The surface covered by the binder was formed by helices and their adjoining loops, and combined a nonpolar patch with two arginines and a polar histidine and glutamine. It belonged to a sporulation initiation factor Spo0A C-terminal domain-containing protein from Fournierella sp., and the binder was a 93-residue helical minibinder. All structures and binding outcomes described here were computational predictions, not measurements.

Target sequence: MNEQTYEQQLDRMLAELSVSKRLFGYPMLRRAVLLVAERPALIGAVTKELYPLVAAEFGMVPHQVEGAIRRALVSAWEKGDKMVQKVYFDHTISEKRGRPTNSEFIADLAERLRSGRVF

Starting binder sequence: SEAREKRLSEKLHKAFMKELRKKAKNAKTDEEIADAGLAIMSEMDLDDIELLLEAFERRNPGSEELRKLVESFKAGNFGNNEVLAKVFKEALQ

This is the structural model for those sequences.
């Protein structure tokens, strides 16, 4: 599946999860997911490899990327449809923890792109 | 309208500075000051961030560094912690 198809599928998934395109962290999250879809090993080195790659593209430092993505996902989780969130993250969400981590969001969406399973 | 946008720009600057003073209260370095400002900006709509930066431009006429930062921001390049820290530090005084 080529990168153009991944981008269309990803934009749809982000919209379904209510991740706002108007937020600072949206383009960074989008890029992070695409990178992991192409290079799955990056999910095991989020701080050491993934965030530095994204940060270089946006002229930021890695912890600023982490924070921007986290805030976009917090907003999406607060505003989004709970049933859609459950469909995406059923086996990664615990009732105690609630919202998935940045890594869990990125990993799930990247795997859906690679497997061709889109909600 | 221009007048409505300028009023919103000034309101955003006022709210931003209130939060910046709180978040940067114990900041010791330029990076920490830039981090504080970027944390606030990361929760704002991109259009509102642009209006915020225009309020800083009005307070810093002739700052070529800030002008280039705003242009770069509009092009999707958000990083220049040194310029952000300088602008925020001066505003906090």
């Amino acid at each position: 599946m080529n990168e153009q198809t991944y981008e269309q599928q990803l934009d749809r998934m982000l919209a379904e999860l209510s991740v706002s395109k108007r937020l600072f962290g949206y383009p960074m999250l989008r890029r992070a997911v695409l990178l992991v879809a192409e290079r799955p090993a990056l999910i095991g080195a989020v701080t050491k490899e993934l965030y530095p790659l994204v940060a270089a593209e946006f002229g930021m430092v890695p912890h600023q990327v982490e924070g921007a993505i986290r805030r976009a996902l917090v907003s999406a989780w607060e505003k989004g449809d709970k049933m859609v969130q459950k469909v995406y993250f059923d086996h990664t969400i615990s009732e105690k923890r609630g919202r998935p981590t940045n890594s869990e969001f990125i990993a799930d969406l990247a795997e859906r792109l690679r497997s061709g399973r889109v909600f | 309208s221009e007048a409505r946008e300028k009023r919103l720009s000034e309101k955003l600057h006022k709210a931003f500075m209130k939060e910046l003073r709180k978040k940067a209260k114990n900041a010791k370095t330029d990076e920490e000051i830039a981090d504080a400002g970027l944390a606030i900006m990361s929760e704002m709509d991109l259009d509102d961030i642009e209006l915020l930066l225009e309020a800083f431009e009005r307070r810093n006429p002739g700052s070529e560094e800030l002008r280039k930062l705003v242009e770069s921001f509009k092009a999707g390049n958000f990083g220049n912690n040194e310029v952000l820290a300088k602008v925020f530090k001066e505003a906090l005084q």

In the starting model, binder residues L38, S42, L46, F73 and F78 gathered around the target's F24. Along the binder's second helix, D35 hydrogen-bonded to target H63 and Q64, while S42 and E43 engaged target R71. Binder D45 formed a salt bridge with target R22, and binder F78 and G79 made backbone hydrogen bonds with target F58 and G59. Each step introduced substitutions into the binder and was compared with the parent, the best design up to that point.

For the binder carrying H13Y/A39E, the predicted association with the target was favored over that of the parent. Position 13, in the first helix, made no lasting target contact as either residue. In the second helix, A39 had only grazed target R71, whereas E39 lay against it and formed a salt bridge. This charge pairing was the likelier source of the gain, although the substitutions were not separated. Both were carried forward.

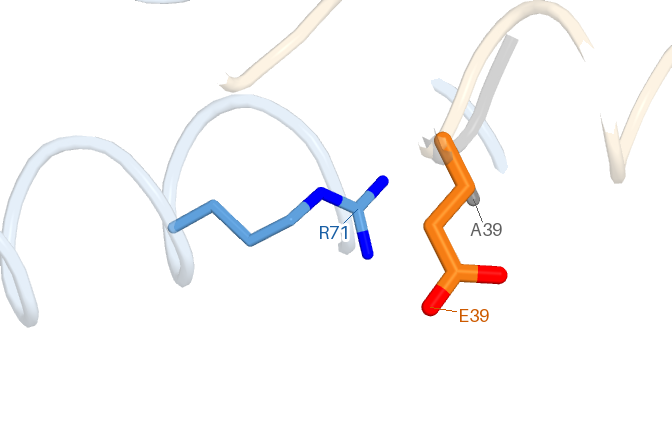
A39E beside target R71, with the old side chain in gray, the new one in orange and target residues in blue. These views use one predicted model apiece and draw its polar contacts as dashes; only those that persist from model to model count as bonds in the text.

Introduced into the new parent, E39→A/D45→E impaired predicted binding. Alanine at 39 gave up the contact with target R71, and the hydrogen bond from binder S42 to that arginine also disappeared. In the loop after the second helix, E45 still touched target R22 but lacked the salt bridge of D45. With both arginines affected, the loss could not be assigned to either substitution.

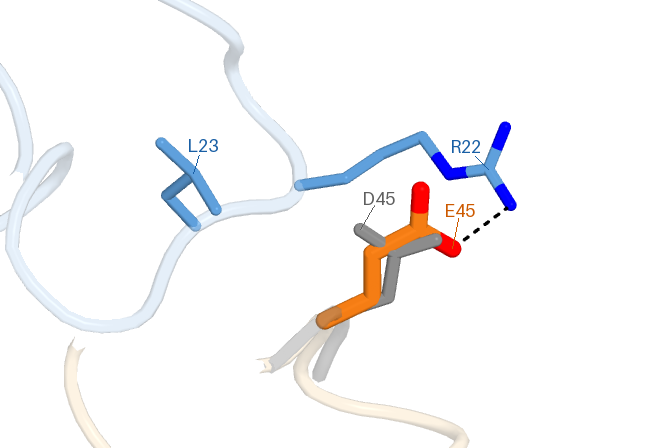
D45→E with target R22 and L23.

The computed effect of D47→L on binding was essentially null. Neither residue at this third-helix position made a persistent target contact, which may explain why exchanging a charge for a nonpolar group mattered little. The parent was retained.

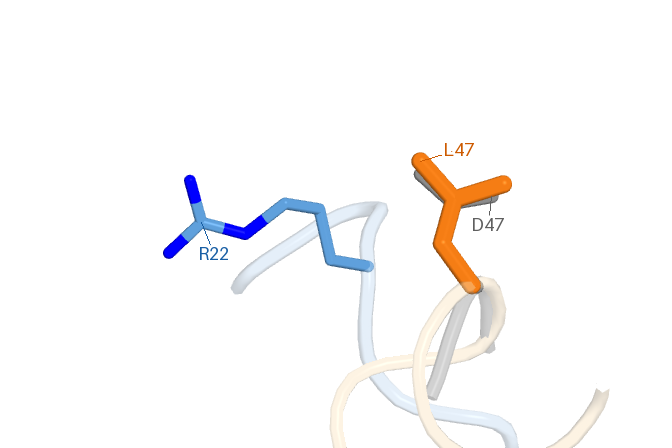
D47→L with target R22.

With N77→R, the design was predicted to be a better binder than the parent. N77, in the loop preceding the fifth helix, had only brushed target F58 and G59. The longer arginine hydrogen-bonded to the backbone of target E57, plausibly adding an anchor at the edge of the interface. R77 was carried forward.

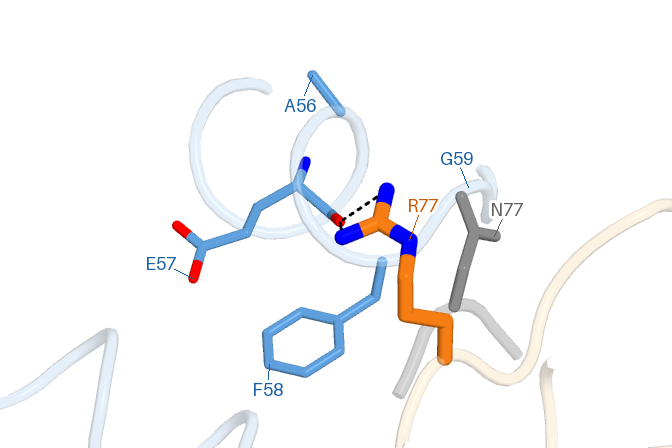
N77→R with target A56, E57, F58 and G59.

The M44→Q variant fell far short of the parent in predicted binding. Both side chains, in the loop after the second helix, made only glancing contact with target R22 and L23, so the contacts did not explain the loss. Methionine may have supported the binder's own structure in a way that a polar amide could not.

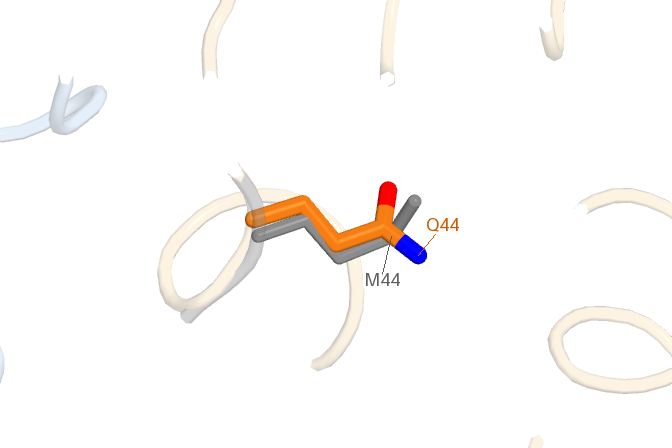
M44→Q, with no target residue close enough to be drawn.

For the binder carrying E31→S/M44→V, modelled association was disfavored relative to the parent. E31, in the second helix, had rested against target H63, and the shorter serine lost this contact. V44 remained as marginal to the interface as methionine. The lost histidine contact, a poor fit of the branched valine, or both could have been responsible.

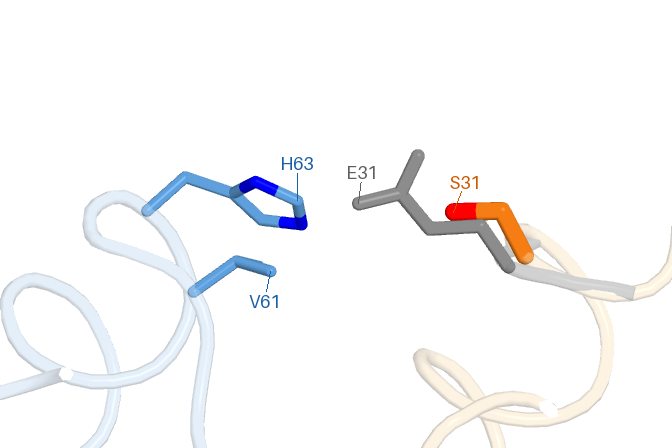
E31→S with target V61 and H63.

Placed alone in the parent, D45→E weakened predicted binding. This time glutamate kept both the contact and the salt bridge with target R22, leaving no obvious cause. Since both E45 variants fared worse, the shorter aspartate may have held its charge in a more suitable position.

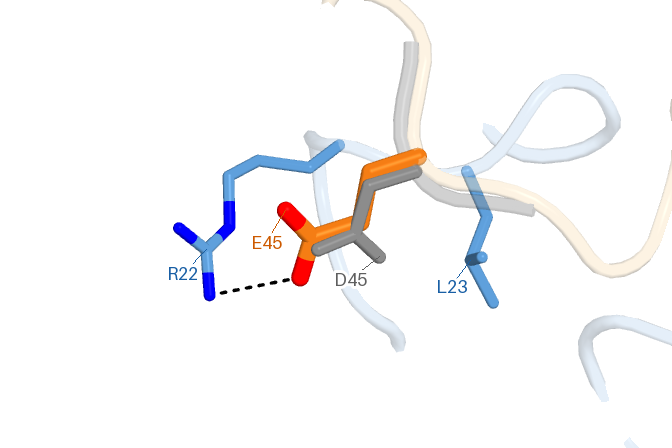
D45→E with target R22 and L23.

The computed effect of D35→M was strongly unfavorable. Aspartate had hydrogen-bonded to target H63 and Q64, whereas methionine made neither bond and lay against target V61. Contacts along the same helix were also lost, between binder E31, L38 and E39 and target H63, F24 and R71, respectively. This suggested that D35 helped to seat the whole helix.

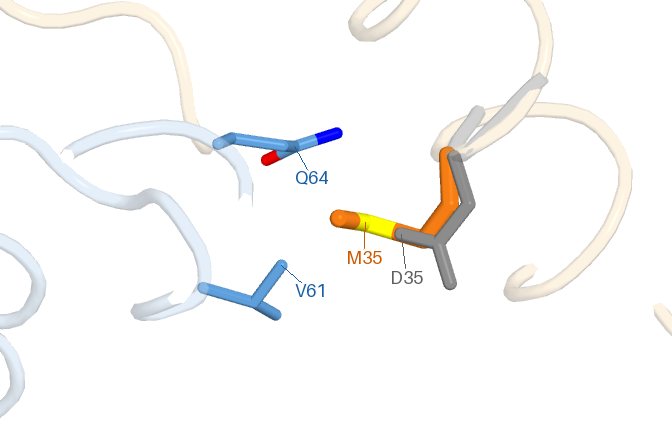
D35→M with target V61 and Q64, the old binder being laid onto the new pose.

With L38→V/R77→K, predicted binding was about level with the parent's. The smaller valine preserved the second helix's contacts with target F24 and Q64, and lysine preserved the hydrogen bond to the backbone of target E57. Each seemed an adequate replacement, although opposing effects could not be excluded. Neither was carried forward.

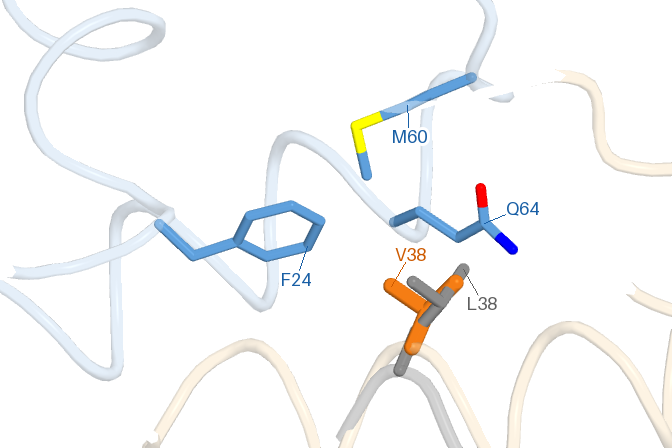
L38→V with target F24, M60 and Q64.

The E39→D variant underperformed the parent in modelled binding. In this comparison E39 lay against target R71, while aspartate formed a salt bridge but lost that side-chain packing. Negative charge alone therefore seemed insufficient, and the length of glutamate probably contributed.

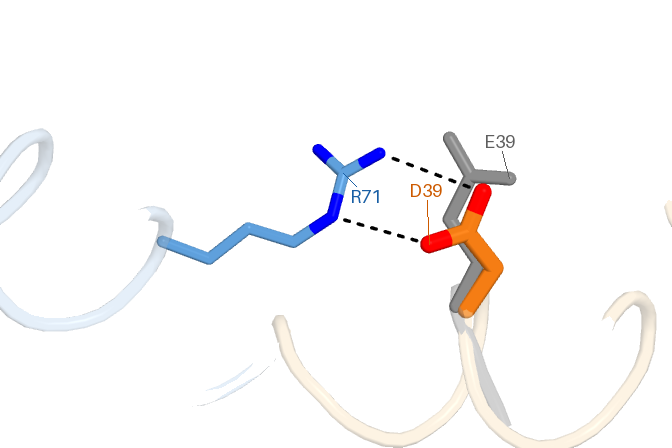
E39→D with target R71.

For the binder carrying F78→M, the predicted association was weaker than the parent's. From the loop before the fifth helix, both residues contacted target F24, P27, M28 and F58, and the variant even gained a contact between binder L46 and target L23. The contacts alone thus gave no explanation, but a rigid aromatic ring may have filled this nonpolar site better than a flexible chain.

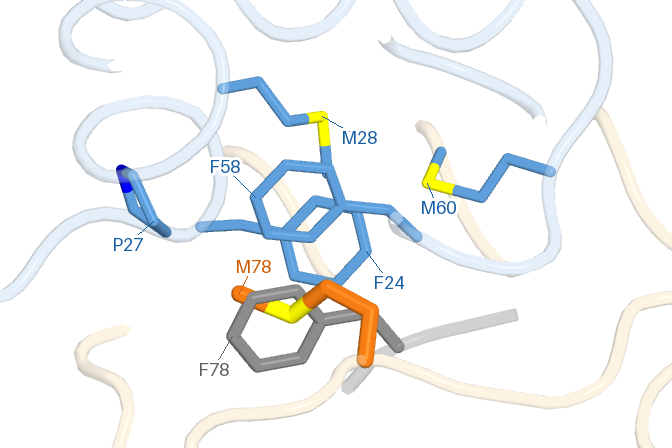
F78→M with target F24, P27, M28, F58 and M60.

Introducing D35→E severely impaired predicted binding. Glutamate retained the charge and the hydrogen bond to target H63, but lost the bond to Q64. As with methionine, binder E31 and L38 lost their contacts with target H63 and F24. Both longer side chains appeared to disturb the helix, suggesting that the short reach of aspartate was needed to engage H63 and Q64 together.

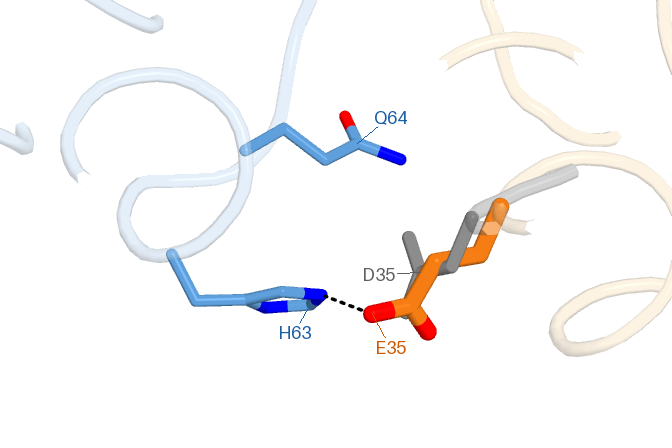
D35→E with target H63 and Q64.

The predicted effect of E50→K was negligible. This third-helix position had no sustained target contact before or after the charge reversal, consistent with a site that contributed little to recognition. The parent was again retained.

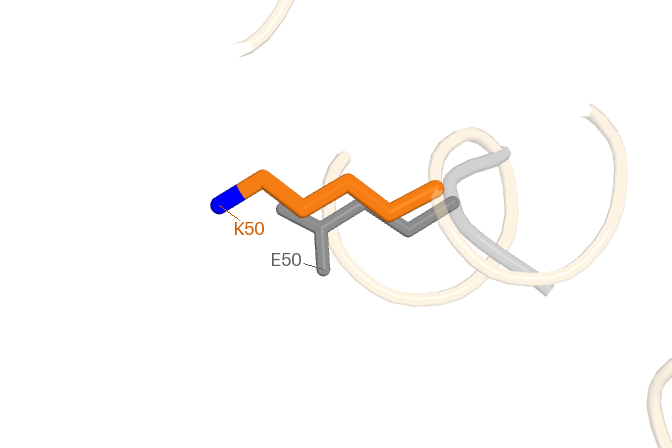
E50→K, with no target residue near enough to be shown.

With L38→E, the design was expected to bind more poorly than the parent. Glutamate kept the contacts with target F24 and Q64, reached M60 and formed a salt bridge with R71, while binder E31 lost contact with target H63. The cost of placing a charge beside F24 and M60 probably outweighed the new ion pair, in keeping with the apparent tolerance of nonpolar valine here.

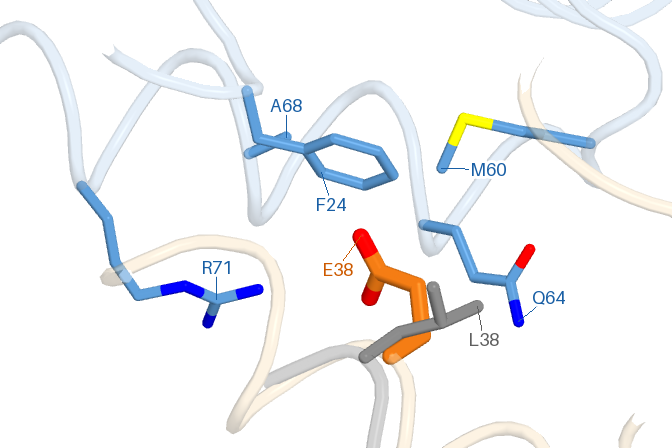
L38→E with target F24, M60, Q64, A68 and R71.

The M44→F variant trailed the parent by a wide margin in computed binding. Phenylalanine only skimmed target R22, L23 and F24. Binder R77 gained a hydrogen bond to the backbone of target A56, but binder E43 no longer lay against target R71. These shifts did not clearly account for so large a loss. Taken with the glutamine and valine variants, the result suggested that this loop required a flexible, unbranched, nonpolar side chain.

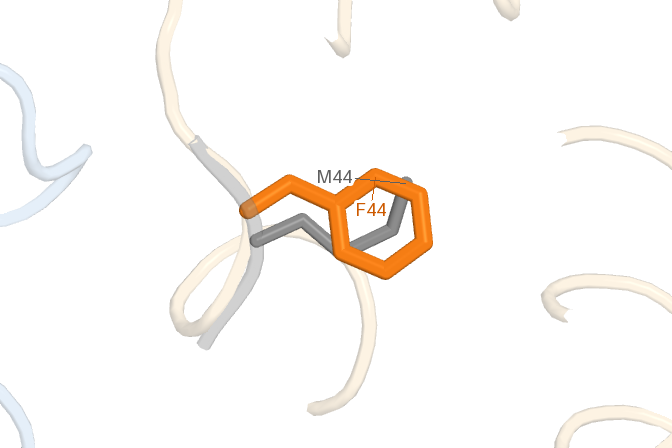
M44→F, with no target residue within drawing range.

For the binder carrying M41→Q, the predicted association was favored over the parent's. Both residues, in the second helix, contacted target F24, and the differences appeared elsewhere. Binder E31 gained a hydrogen bond to target H63, while binder R77 gained one to the backbone of target A56 and settled against F58. Glutamine may have acted indirectly, by adjusting how the binder sat on the target, and it was kept.

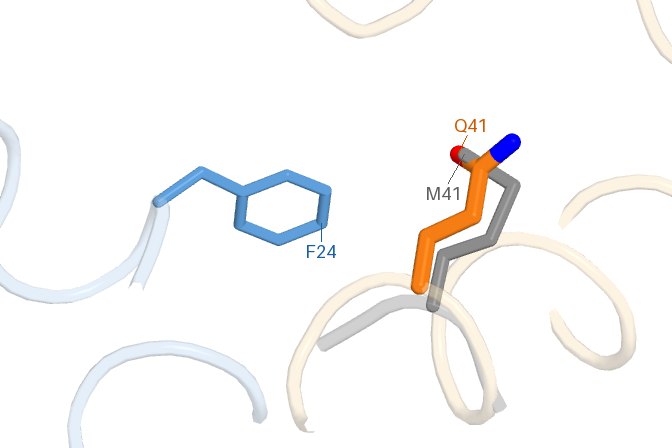
M41→Q with target F24.

The best design overall therefore carried H13→Y/A39→E/M41→Q/N77→R. It was predicted to bind far better than the starting design, and its interface was modelled with confidence.

Final binder sequence: SEAREKRLSEKLYKAFMKELRKKAKNAKTDEEIADAGLEIQSEMDLDDIELLLEAFERRNPGSEELRKLVESFKAGRFGNNEVLAKVFKEALQ

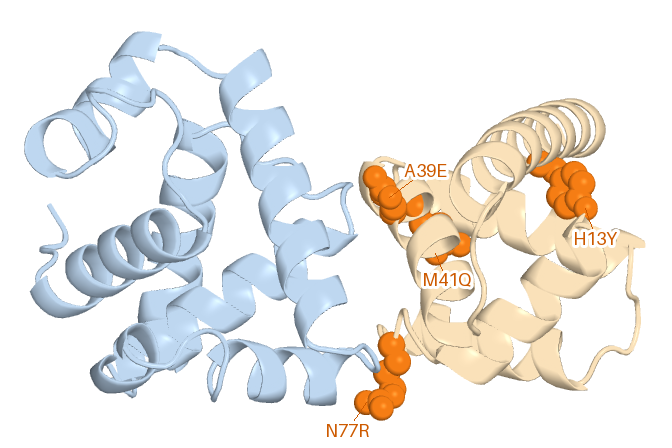
The final complex, with the target in pale blue, the binder in pale orange and side chains that differ from the start as orange spheres.

Overall, the predictions favored a binder that surrounded target F24 with close-fitting side chains and anchored the polar margins of the site. At the center, they favored aromatic F78 against target F24, M28 and F58, and leucine, or possibly valine, at binder position 38, with Q41, S42, L46 and I49 completing the enclosure. At the margins, length appeared to matter as much as charge: aspartate was preferred at 35, facing target H63 and Q64, and at 45, facing R22, but glutamate at 39, alongside R71. A long basic residue at 77 suited the exposed target backbone around E57, next to the backbone hydrogen bonds made by binder residues 78 to 80.

Binder positions 47 and 50 tolerated the changes tried but offered no predicted gain. The substitutions to avoid, according to the models, were a negative charge at 38, a shorter acid at 39, a longer acid at 45 and loss of the ring at 78. The largest predicted penalties came from lengthening D35 and from replacing M44 with glutamine or phenylalanine, even though that methionine scarcely met the target.